The target is bacterial integration host factor subunit beta, with the sequence: MTRTKAYFVEKISEKTGLPRNQVKILIEEFLEEIKETLRNNDRVEIRGFGVFVNKLRKGKIGRNPKNKVEVRIPDRYQPTFKPSREFRKEIERRIKVQ

The starting binder is an antibody Fv with these heavy and light variable domains: VH: EVQLQQSGTVLARPGASVKMSCEASGYEVANYAIHWVKQRPGQGLEWIGAITRKYGLISYIQKFKGKAKLTAVTSTTSVYMELSSLTNEDSAVYYCTLPLLVTNKHYWGQGTLVTVSA VL: EIVLTQSPVTLSVTPGDSVSLSCRASRDVDNELHWFQQTSHESPRLLIKYASELGSGIPSRFSGSGSGTDFTLSINSVETEDFGMYFCQQTYGLHRTFGGGTKLEIK

Folding the sequences together gives this model.
Amino acid sequence: MTRTKAYFVEKISEKTGLPRNQVKILIEEFLEEIKETLRNNDRVEIRGFGVFVNKLRKGKIGRNPKNKVEVRIPDRYQPTFKPSREFRKEIERRIKVQ
Amino acid sequence: EVQLQQSGTVLARPGASVKMSCEASGYEVANYAIHWVKQRPGQGLEWIGAITRKYGLISYIQKFKGKAKLTAVTSTTSVYMELSSLTNEDSAVYYCTLPLLVTNKHYWGQGTLVTVSA
Amino acid sequence: EIVLTQSPVTLSVTPGDSVSLSCRASRDVDNELHWFQQTSHESPRLLIKYASELGSGIPSRFSGSGSGTDFTLSINSVETEDFGMYFCQQTYGLHRTFGGGTKLEIK
């Protein structure tokens, strides 16, 4: 099942007693701060949860099939999330592959 | 199913204090805000405040600041409300409530009757 | 604090009638307006959440509408178990507030 931002806003509002509109603002601002950090090519570390960081993706050299000219796909940064070790181990224990 | 069990009827004199309890059962409700509501006989509902024991978040509407004190004990699923400096205006039924609108439900305790008389 | 004004204060009706109850907010509360029913000496129960969404186990003869400052609870063909008190509540503000209530009574 897919849980959306709206689901979490409502649930956190009920957990904290804060109005949904305020919870929504806090969540949106946190996500924007993560994006801004990655825009500056910095990393976000949240202990016990994981790291947000841009990962260098190696480029490739391909060939245009029409004219046989080499086409270079450049190196690029891609925003990624790397879960903490403890989080990964928790998921492995709770969710079994059939 | 969540159940909110409140403590029994209280008879008190003016100027005294009373402390009432709300115990949650059914699942991990201790991580959710518990709200308190006052209802005087034949009158409407008044929101008093809320407490989230896990985070220590407590709020009161202005009318009840200094009148009501919300507390919790982390080793139990109970929250408490203390009313101080009692007057006849404090005679009411007091409810604890748990809104879980994400699951389309809103739980209410059975109410605690407080009667203040000389 | 956001004040909710309910009208009428009392409605006297015969079973089978259809009625509308009003709740007016002192400022915009978006859809953060809920309706509760209290019959006899029981605790209130949720009827409508977020202006128009039925609570769990609530009959379809109940419906809600409105947004912003003007809200309506409608009961299509009142039944004998519907008599009692109706309260609106807003959850937009830092402090939740209730309306004064509307009493639905048998004529």

The site comprises the target's helical residues Y7, E10, K11, E14, K15, T16, R20, N21 and Q22, together with loop residues G17 and P19. Binder residues carry the prefix H: or L: and are numbered sequentially along each chain, while target residues have no prefix. At the start, the heavy chain covers the stretch from Y7 to T16, and the light chain meets E10 and P19 through N21.

All structures here are modeled, so every effect on binding is a prediction rather than a measurement. Each step changes the parent sequence, the best design up to that point, and is compared with it.

## Step 1: H:L57Y/L:Y50Q

Predicted affinity falls with H:L57Y/L:Y50Q, and the parent sequence stays. In CDR-L2, L:Y50 hydrogen-bonds to E10 and lies against E10 and R20, whereas glutamine only grazes them. In CDR-H2, the new tyrosine rests on L18 instead of T16. L:K49 gains a salt bridge to E10, but H:T52 loses its hydrogen bond to the K15 backbone and H:V102 its packing against E14. Removing the L:Y50 ring is a plausible cost, although neither change is tested alone.

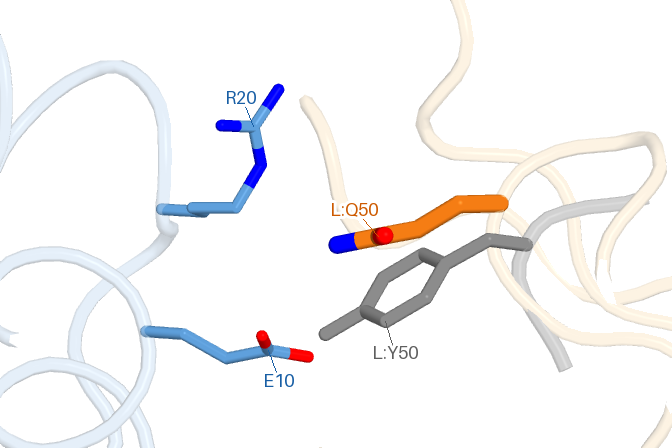
L:Y50Q beside E10 and R20, with the old side chain in gray, the new one in orange and target residues in blue. These views use one predicted model apiece and draw its polar contacts as dashes; a bond that most other predictions lack is treated as absent in the text.

## Step 2: H:N31E/L:E32D

H:N31E/L:E32D raises predicted affinity, and both changes are carried forward. In CDR-H1, an asparagine that scarcely reaches K15 becomes a glutamate that forms a salt bridge with it. In CDR-L1, the shorter aspartate keeps the salt bridge to R20 but gives up the packing. H:T52 trades its bond to the K15 backbone for contact with T16, and H:V102 stops packing against E14. The added charge pair is the likeliest benefit, though the step does not isolate it.

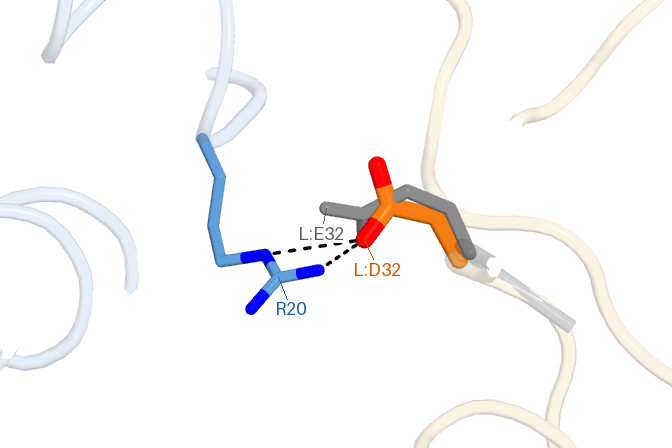
L:E32D next to target residue R20.

## Step 3: H:A33K/H:L57H

With H:A33K/H:L57H, predicted affinity falls sharply, and the pair is dropped. The main chain of H:A33 in CDR-H1 hydrogen-bonds to the main chain of E14 and K15. Lysine loses these bonds, instead bonding to the T16 backbone and lying along T16 and G17. Histidine makes no lasting contact where H:L57 brushed T16. H:T52 also leaves T16, while H:E31 gains packing against K15. Backbone pairing requires a close approach, which a long side chain may obstruct.

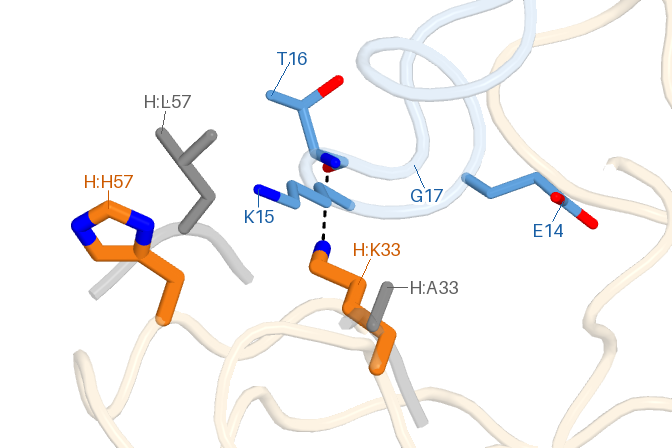
H:A33K/H:L57H with target residues E14, K15, T16 and G17.

## Step 4: H:Y32F/H:A33G/L:D32E

H:Y32F/H:A33G/L:D32E causes a large fall in predicted affinity and is not kept. Phenylalanine retains the tyrosine's contacts with E14 and K15 and adds K11, and the restored L:E32 again lies against R20. Glycine keeps the backbone bond to E14 but loses that to K15. Nearby, H:L100 gains a backbone hydrogen bond to E14, H:E31 settles against K15, and H:K54 brings a like charge close to K15. Glycine's flexibility may loosen the backbone pairing, but the other changes could share the cost.

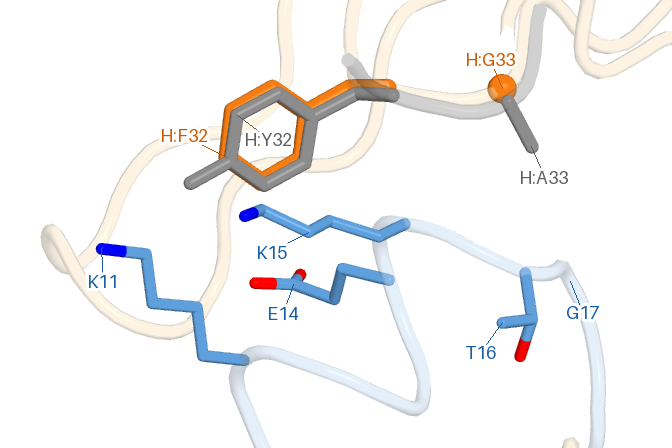
H:Y32F/H:A33G with K11 and the target stretch from E14 to G17.

## Step 5: H:V102L

Predicted affinity rises with H:V102L, which enters the parent sequence. This CDR-H3 residue keeps its packing against Y7 and E10 and its backbone hydrogen bonds to E10 and E14, and as leucine it also reaches K11. H:T52 switches from T16 back to bonding with the K15 backbone. The longer hydrophobic side chain probably covers the helix better, since even charged residues such as lysine offer nonpolar carbon along their length.

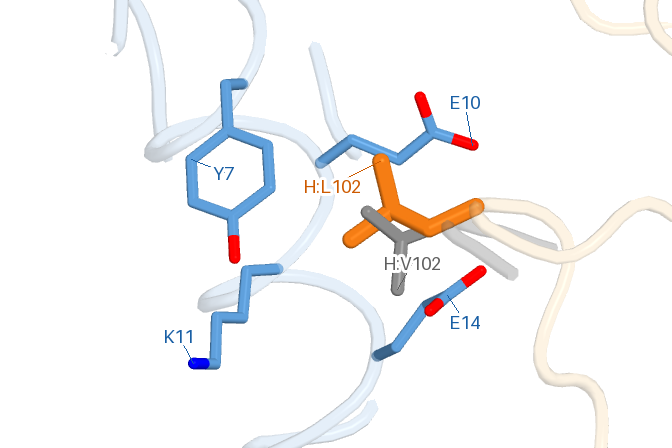
H:V102L among target residues Y7, E10, K11 and E14.

## Step 6: L:Y92F

L:Y92F leaves predicted affinity about the same, so the parent sequence stands. The CDR-L3 ring still rests against N21, but without its hydroxyl it no longer hydrogen-bonds there. H:T52 gains contact with T16. The lost bond seems to be worth little, perhaps because water can replace it.

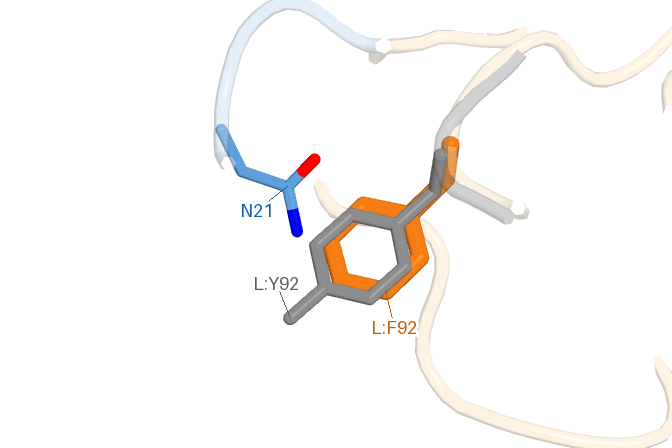
L:Y92F beside target residue N21.

## Step 7: L:L94H

Predicted affinity holds steady with L:L94H, which is not adopted. Leucine and histidine both merely skim P19 and Q22. This CDR-L3 position appears too peripheral for the difference in polarity to matter.

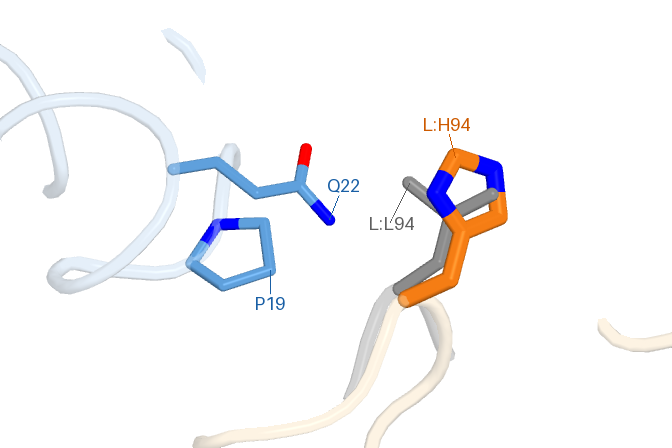
L:L94H near target residues P19 and Q22.

## Step 8: H:T52V

H:T52V makes little difference to predicted affinity and is set aside. Valine resembles threonine in shape but lacks the hydroxyl, so packing against T16 replaces the hydrogen bond to the K15 backbone. Also lost are the H:L57 contact with T16, the H:L102 backbone bond to E14 and the L:Y92 bond to N21. The level outcome suggests that this CDR-H2 position does not need a polar group.

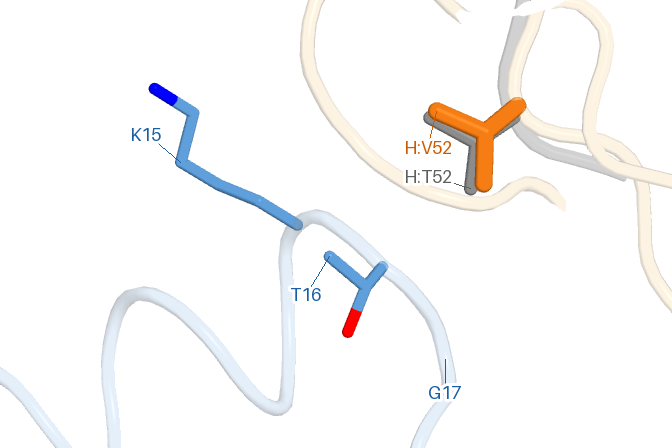
H:T52V with target residues K15, T16 and G17.

## Step 9: H:T52A/H:Y55F/H:L101Y

With H:T52A/H:Y55F/H:L101Y, predicted affinity rises, and all three changes are carried forward. Alanine sits against T16 in place of threonine's bond to the K15 backbone. Where H:Y55 hardly met K15, phenylalanine lies against both K15 and T16. H:Y101 preserves the backbone bond to E14 without adding a contact. A closer nonpolar fit of CDR-H2 could explain the gain, but no single change can be credited.

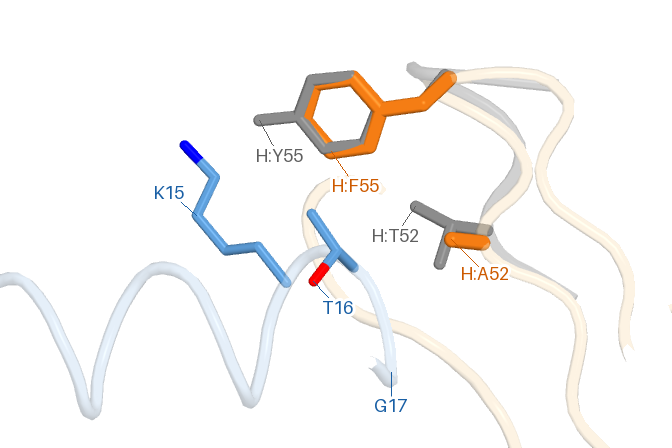
H:T52A/H:Y55F with target residues K15, T16 and G17.

## Step 10: H:A30S/H:K105R/L:Y92F

Predicted affinity is essentially unchanged by H:A30S/H:K105R/L:Y92F, and the parent sequence stays. Neither heavy-chain position holds a stable contact with the target before or after, and the ring at L:92 meets N21 in either form.

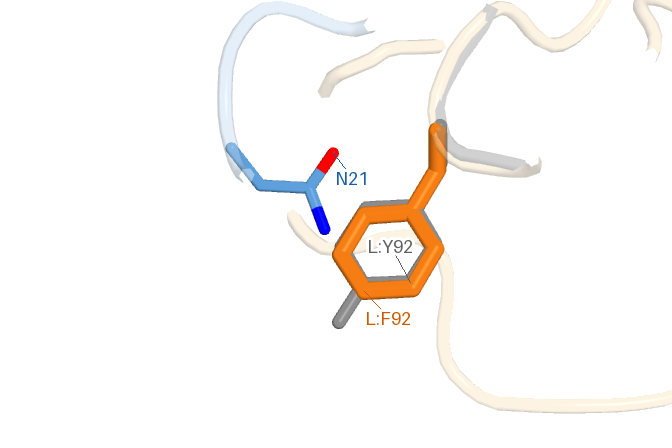
The L:Y92F change with target residue N21.

## Step 11: H:A33V

H:A33V makes predicted affinity fall steeply and is discarded. Valine touches K15, T16 and G17, but the main-chain hydrogen bonds to E14 and K15 disappear, as does the H:L57 contact with T16. Its branched side chain probably holds the backbones apart. This lone change shows that the position is sensitive, and it supports a role for the loss of alanine in steps 3 and 4.

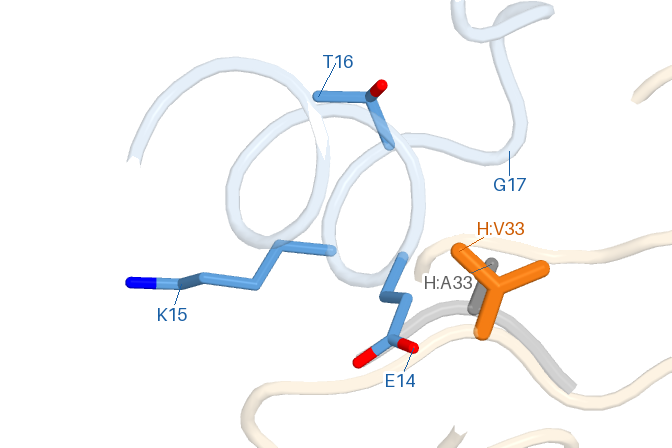
H:A33V with target residues E14, K15, T16 and G17.

## Step 12: H:T103E/L:Y92F/L:R96F

H:T103E/L:Y92F/L:R96F yields about the same predicted affinity and is not retained. In CDR-L3, an arginine that only brushes G17 becomes a phenylalanine resting on P19. Aromatic rings often pair well with proline, yet no net benefit appears here. H:103 has no lasting target contact as either residue, and L:F92 stays against N21.

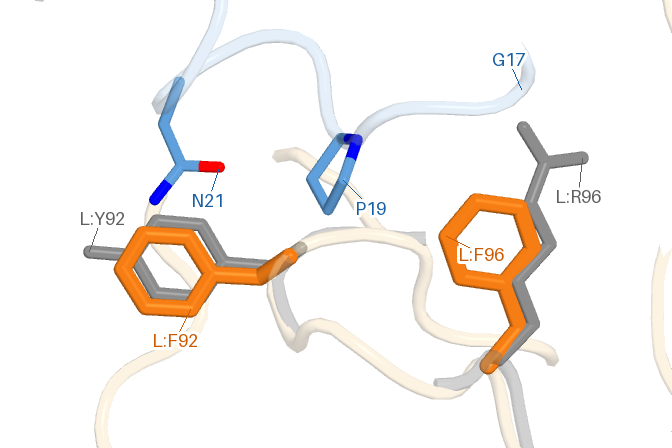
L:Y92F/L:R96F with target residues G17, P19 and N21.

## Step 13: H:T103E/L:R96F

Under H:T103E/L:R96F, predicted affinity again stays level, and the parent sequence remains. L:F96 meets P19, L:L94 gains contact with Q22, and H:E103 finds no steady partner. Because L:Y92 is intact here, its replacement is unlikely to have masked a gain in step 12.

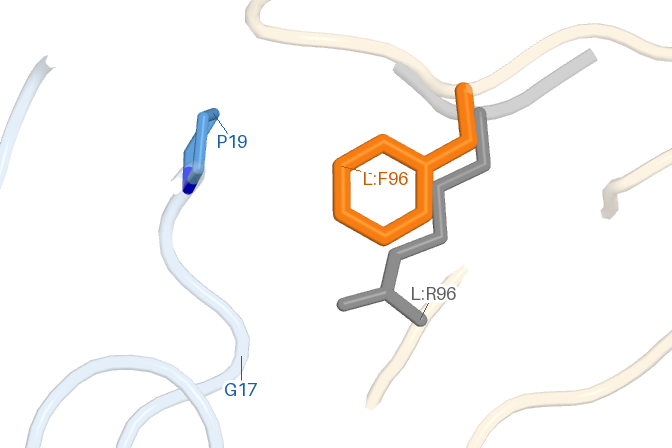
L:R96F near target residues G17 and P19.

## Step 14: L:N31V/L:R96F

L:N31V/L:R96F has no clear effect on predicted affinity, and neither change is kept. In CDR-L1, valine cannot reproduce asparagine's hydrogen bond to R20 and only grazes that residue. L:F96 once more lies on P19. The loss and gain might cancel, or both might be minor.

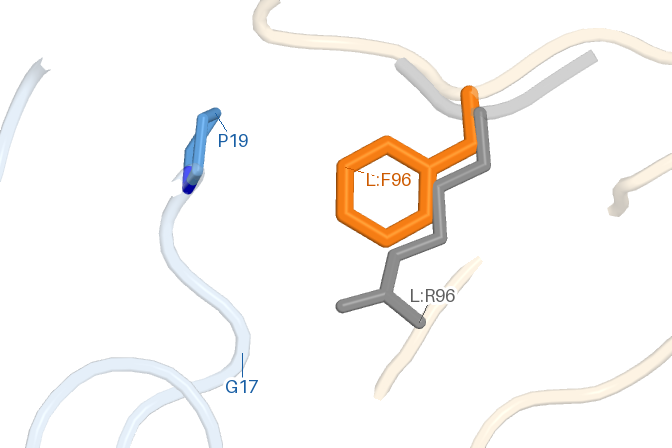
The L:R96F change with target residues G17 and P19.

## Step 15: L:Y92F/L:G93Q

Predicted affinity hardly moves with L:Y92F/L:G93Q, so the parent sequence stands. Despite its length, glutamine engages P19 no more than glycine does. L:F92 keeps the N21 contact, and L:L94 gains packing against P19 without evident benefit.

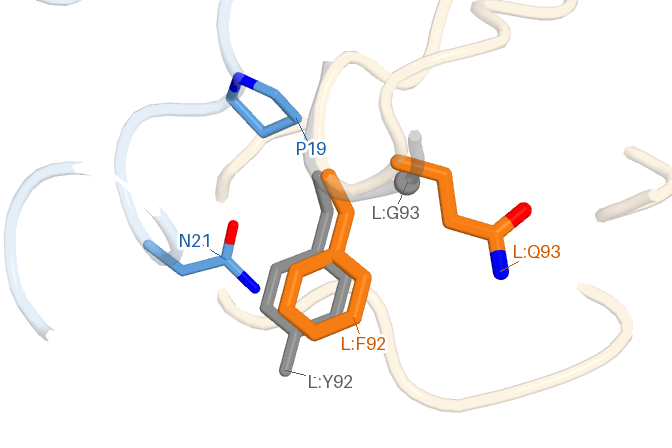
L:Y92F/L:G93Q beside target residues P19 and N21.

## Step 16: H:E28G/H:T103E/L:Y92F

H:E28G/H:T103E/L:Y92F roughly matches the parent sequence in predicted affinity and does not replace it. The heavy chain loses an acid at one position and gains one at another, but neither position engages the target steadily. Packing against N21 persists at L:92.

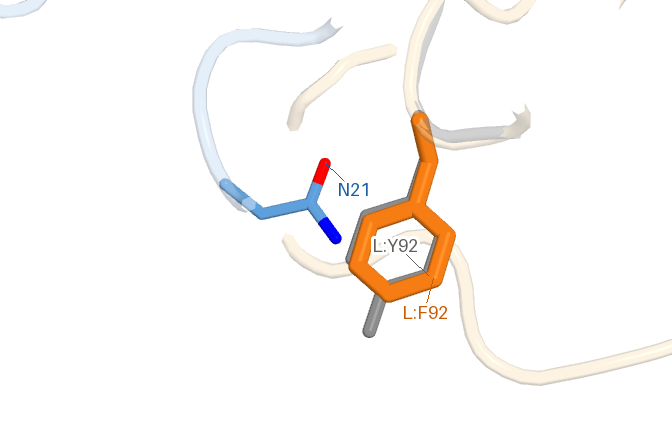
L:Y92F shown with target residue N21.

## Step 17: L:V29I/L:N31V/L:Y92F

With L:V29I/L:N31V/L:Y92F, predicted affinity is about as before, and the changes are dropped. L:29 makes no stable target contact as valine or isoleucine. L:V31 gives up the hydrogen bond to R20, while L:F92 remains on N21 and L:L94 picks up contact with P19.

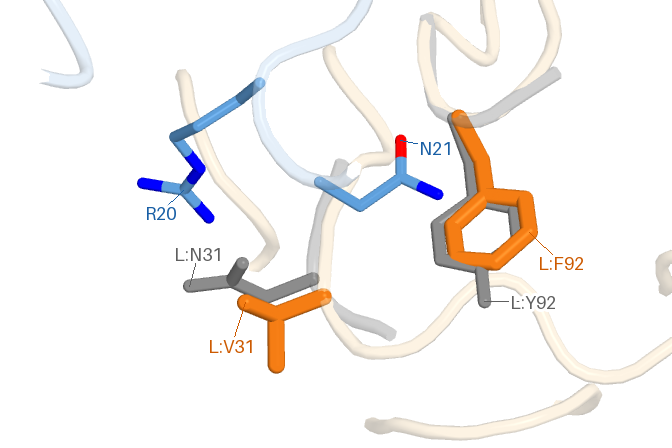
L:N31V/L:Y92F with target residues R20 and N21.

## Step 18: L:N31V

L:N31V alone leaves predicted affinity effectively unchanged and is not adopted. The hydrogen bond to R20 gives way to a glancing contact, with nothing gained elsewhere. That bond therefore appears dispensable, possibly because L:D32 and L:Y50 already engage R20.

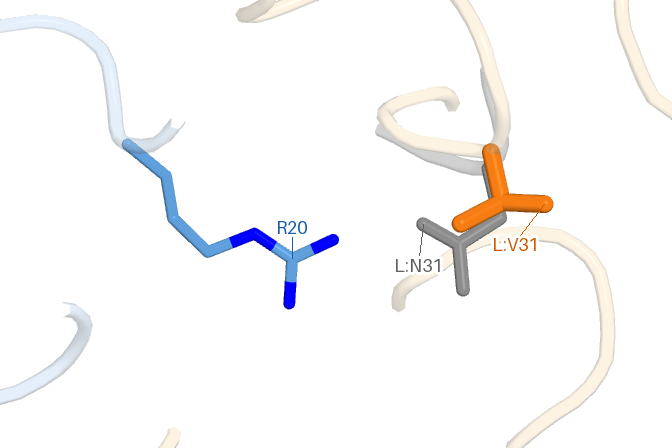
L:N31V next to target residue R20.

## The resulting design

The best design overall is the one from step 9: VH: EVQLQQSGTVLARPGASVKMSCEASGYEVAEYAIHWVKQRPGQGLEWIGAIARKFGLISYIQKFKGKAKLTAVTSTTSVYMELSSLTNEDSAVYYCTLPLYLTNKHYWGQGTLVTVSA VL: EIVLTQSPVTLSVTPGDSVSLSCRASRDVDNDLHWFQQTSHESPRLLIKYASELGSGIPSRFSGSGSGTDFTLSINSVETEDFGMYFCQQTYGLHRTFGGGTKLEIK

It carries H:N31E/L:E32D, H:V102L and H:T52A/H:Y55F/H:L101Y. Its predicted affinity is far above that of the start, and its interface is modeled with confidence.

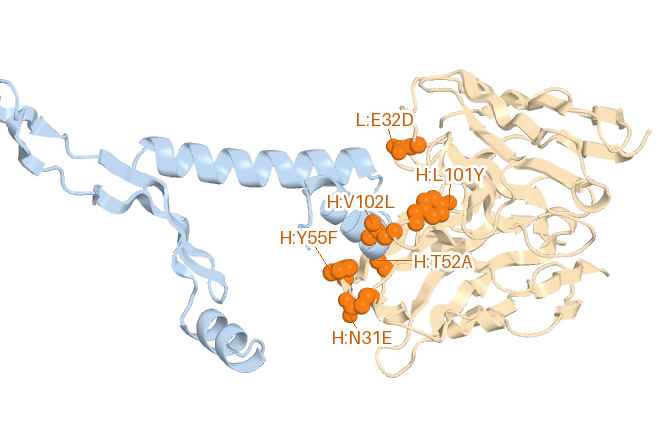
The whole final complex, with the target in pale blue, the binder in pale orange and side chains that differ from the start as orange spheres.

## What the predictions favor

The clearest preference is for alanine at H:33, whose main chain pairs with that of E14 and K15. Around it, the predictions favor aromatic and nonpolar packing: H:Y32 against E14 and K15, and H:A52, H:F55 and H:L57 over the K15 and T16 patch. CDR-H3 bonds to E14 through the backbone of H:Y101 and H:L102. At H:102, leucine is preferred to valine and spans Y7, E10 and K11.

The target's basic residues are met by acids, with H:E31 facing K15 and L:D32 facing R20, a combination favored as a pair. Tyrosine at L:50 links E10 and R20. H:K54 remains close to the like charge of K15, but no step tests a replacement. The changes tried at L:31, in CDR-L3 and at positions without steady contact bring no clear predicted gain or loss.

The models argue against combining glutamine at L:50 with tyrosine at H:57. Above all, they argue against making H:33 either larger or more flexible: every design with lysine, valine or glycine there loses backbone pairing and falls far in predicted affinity, despite gaining other contacts.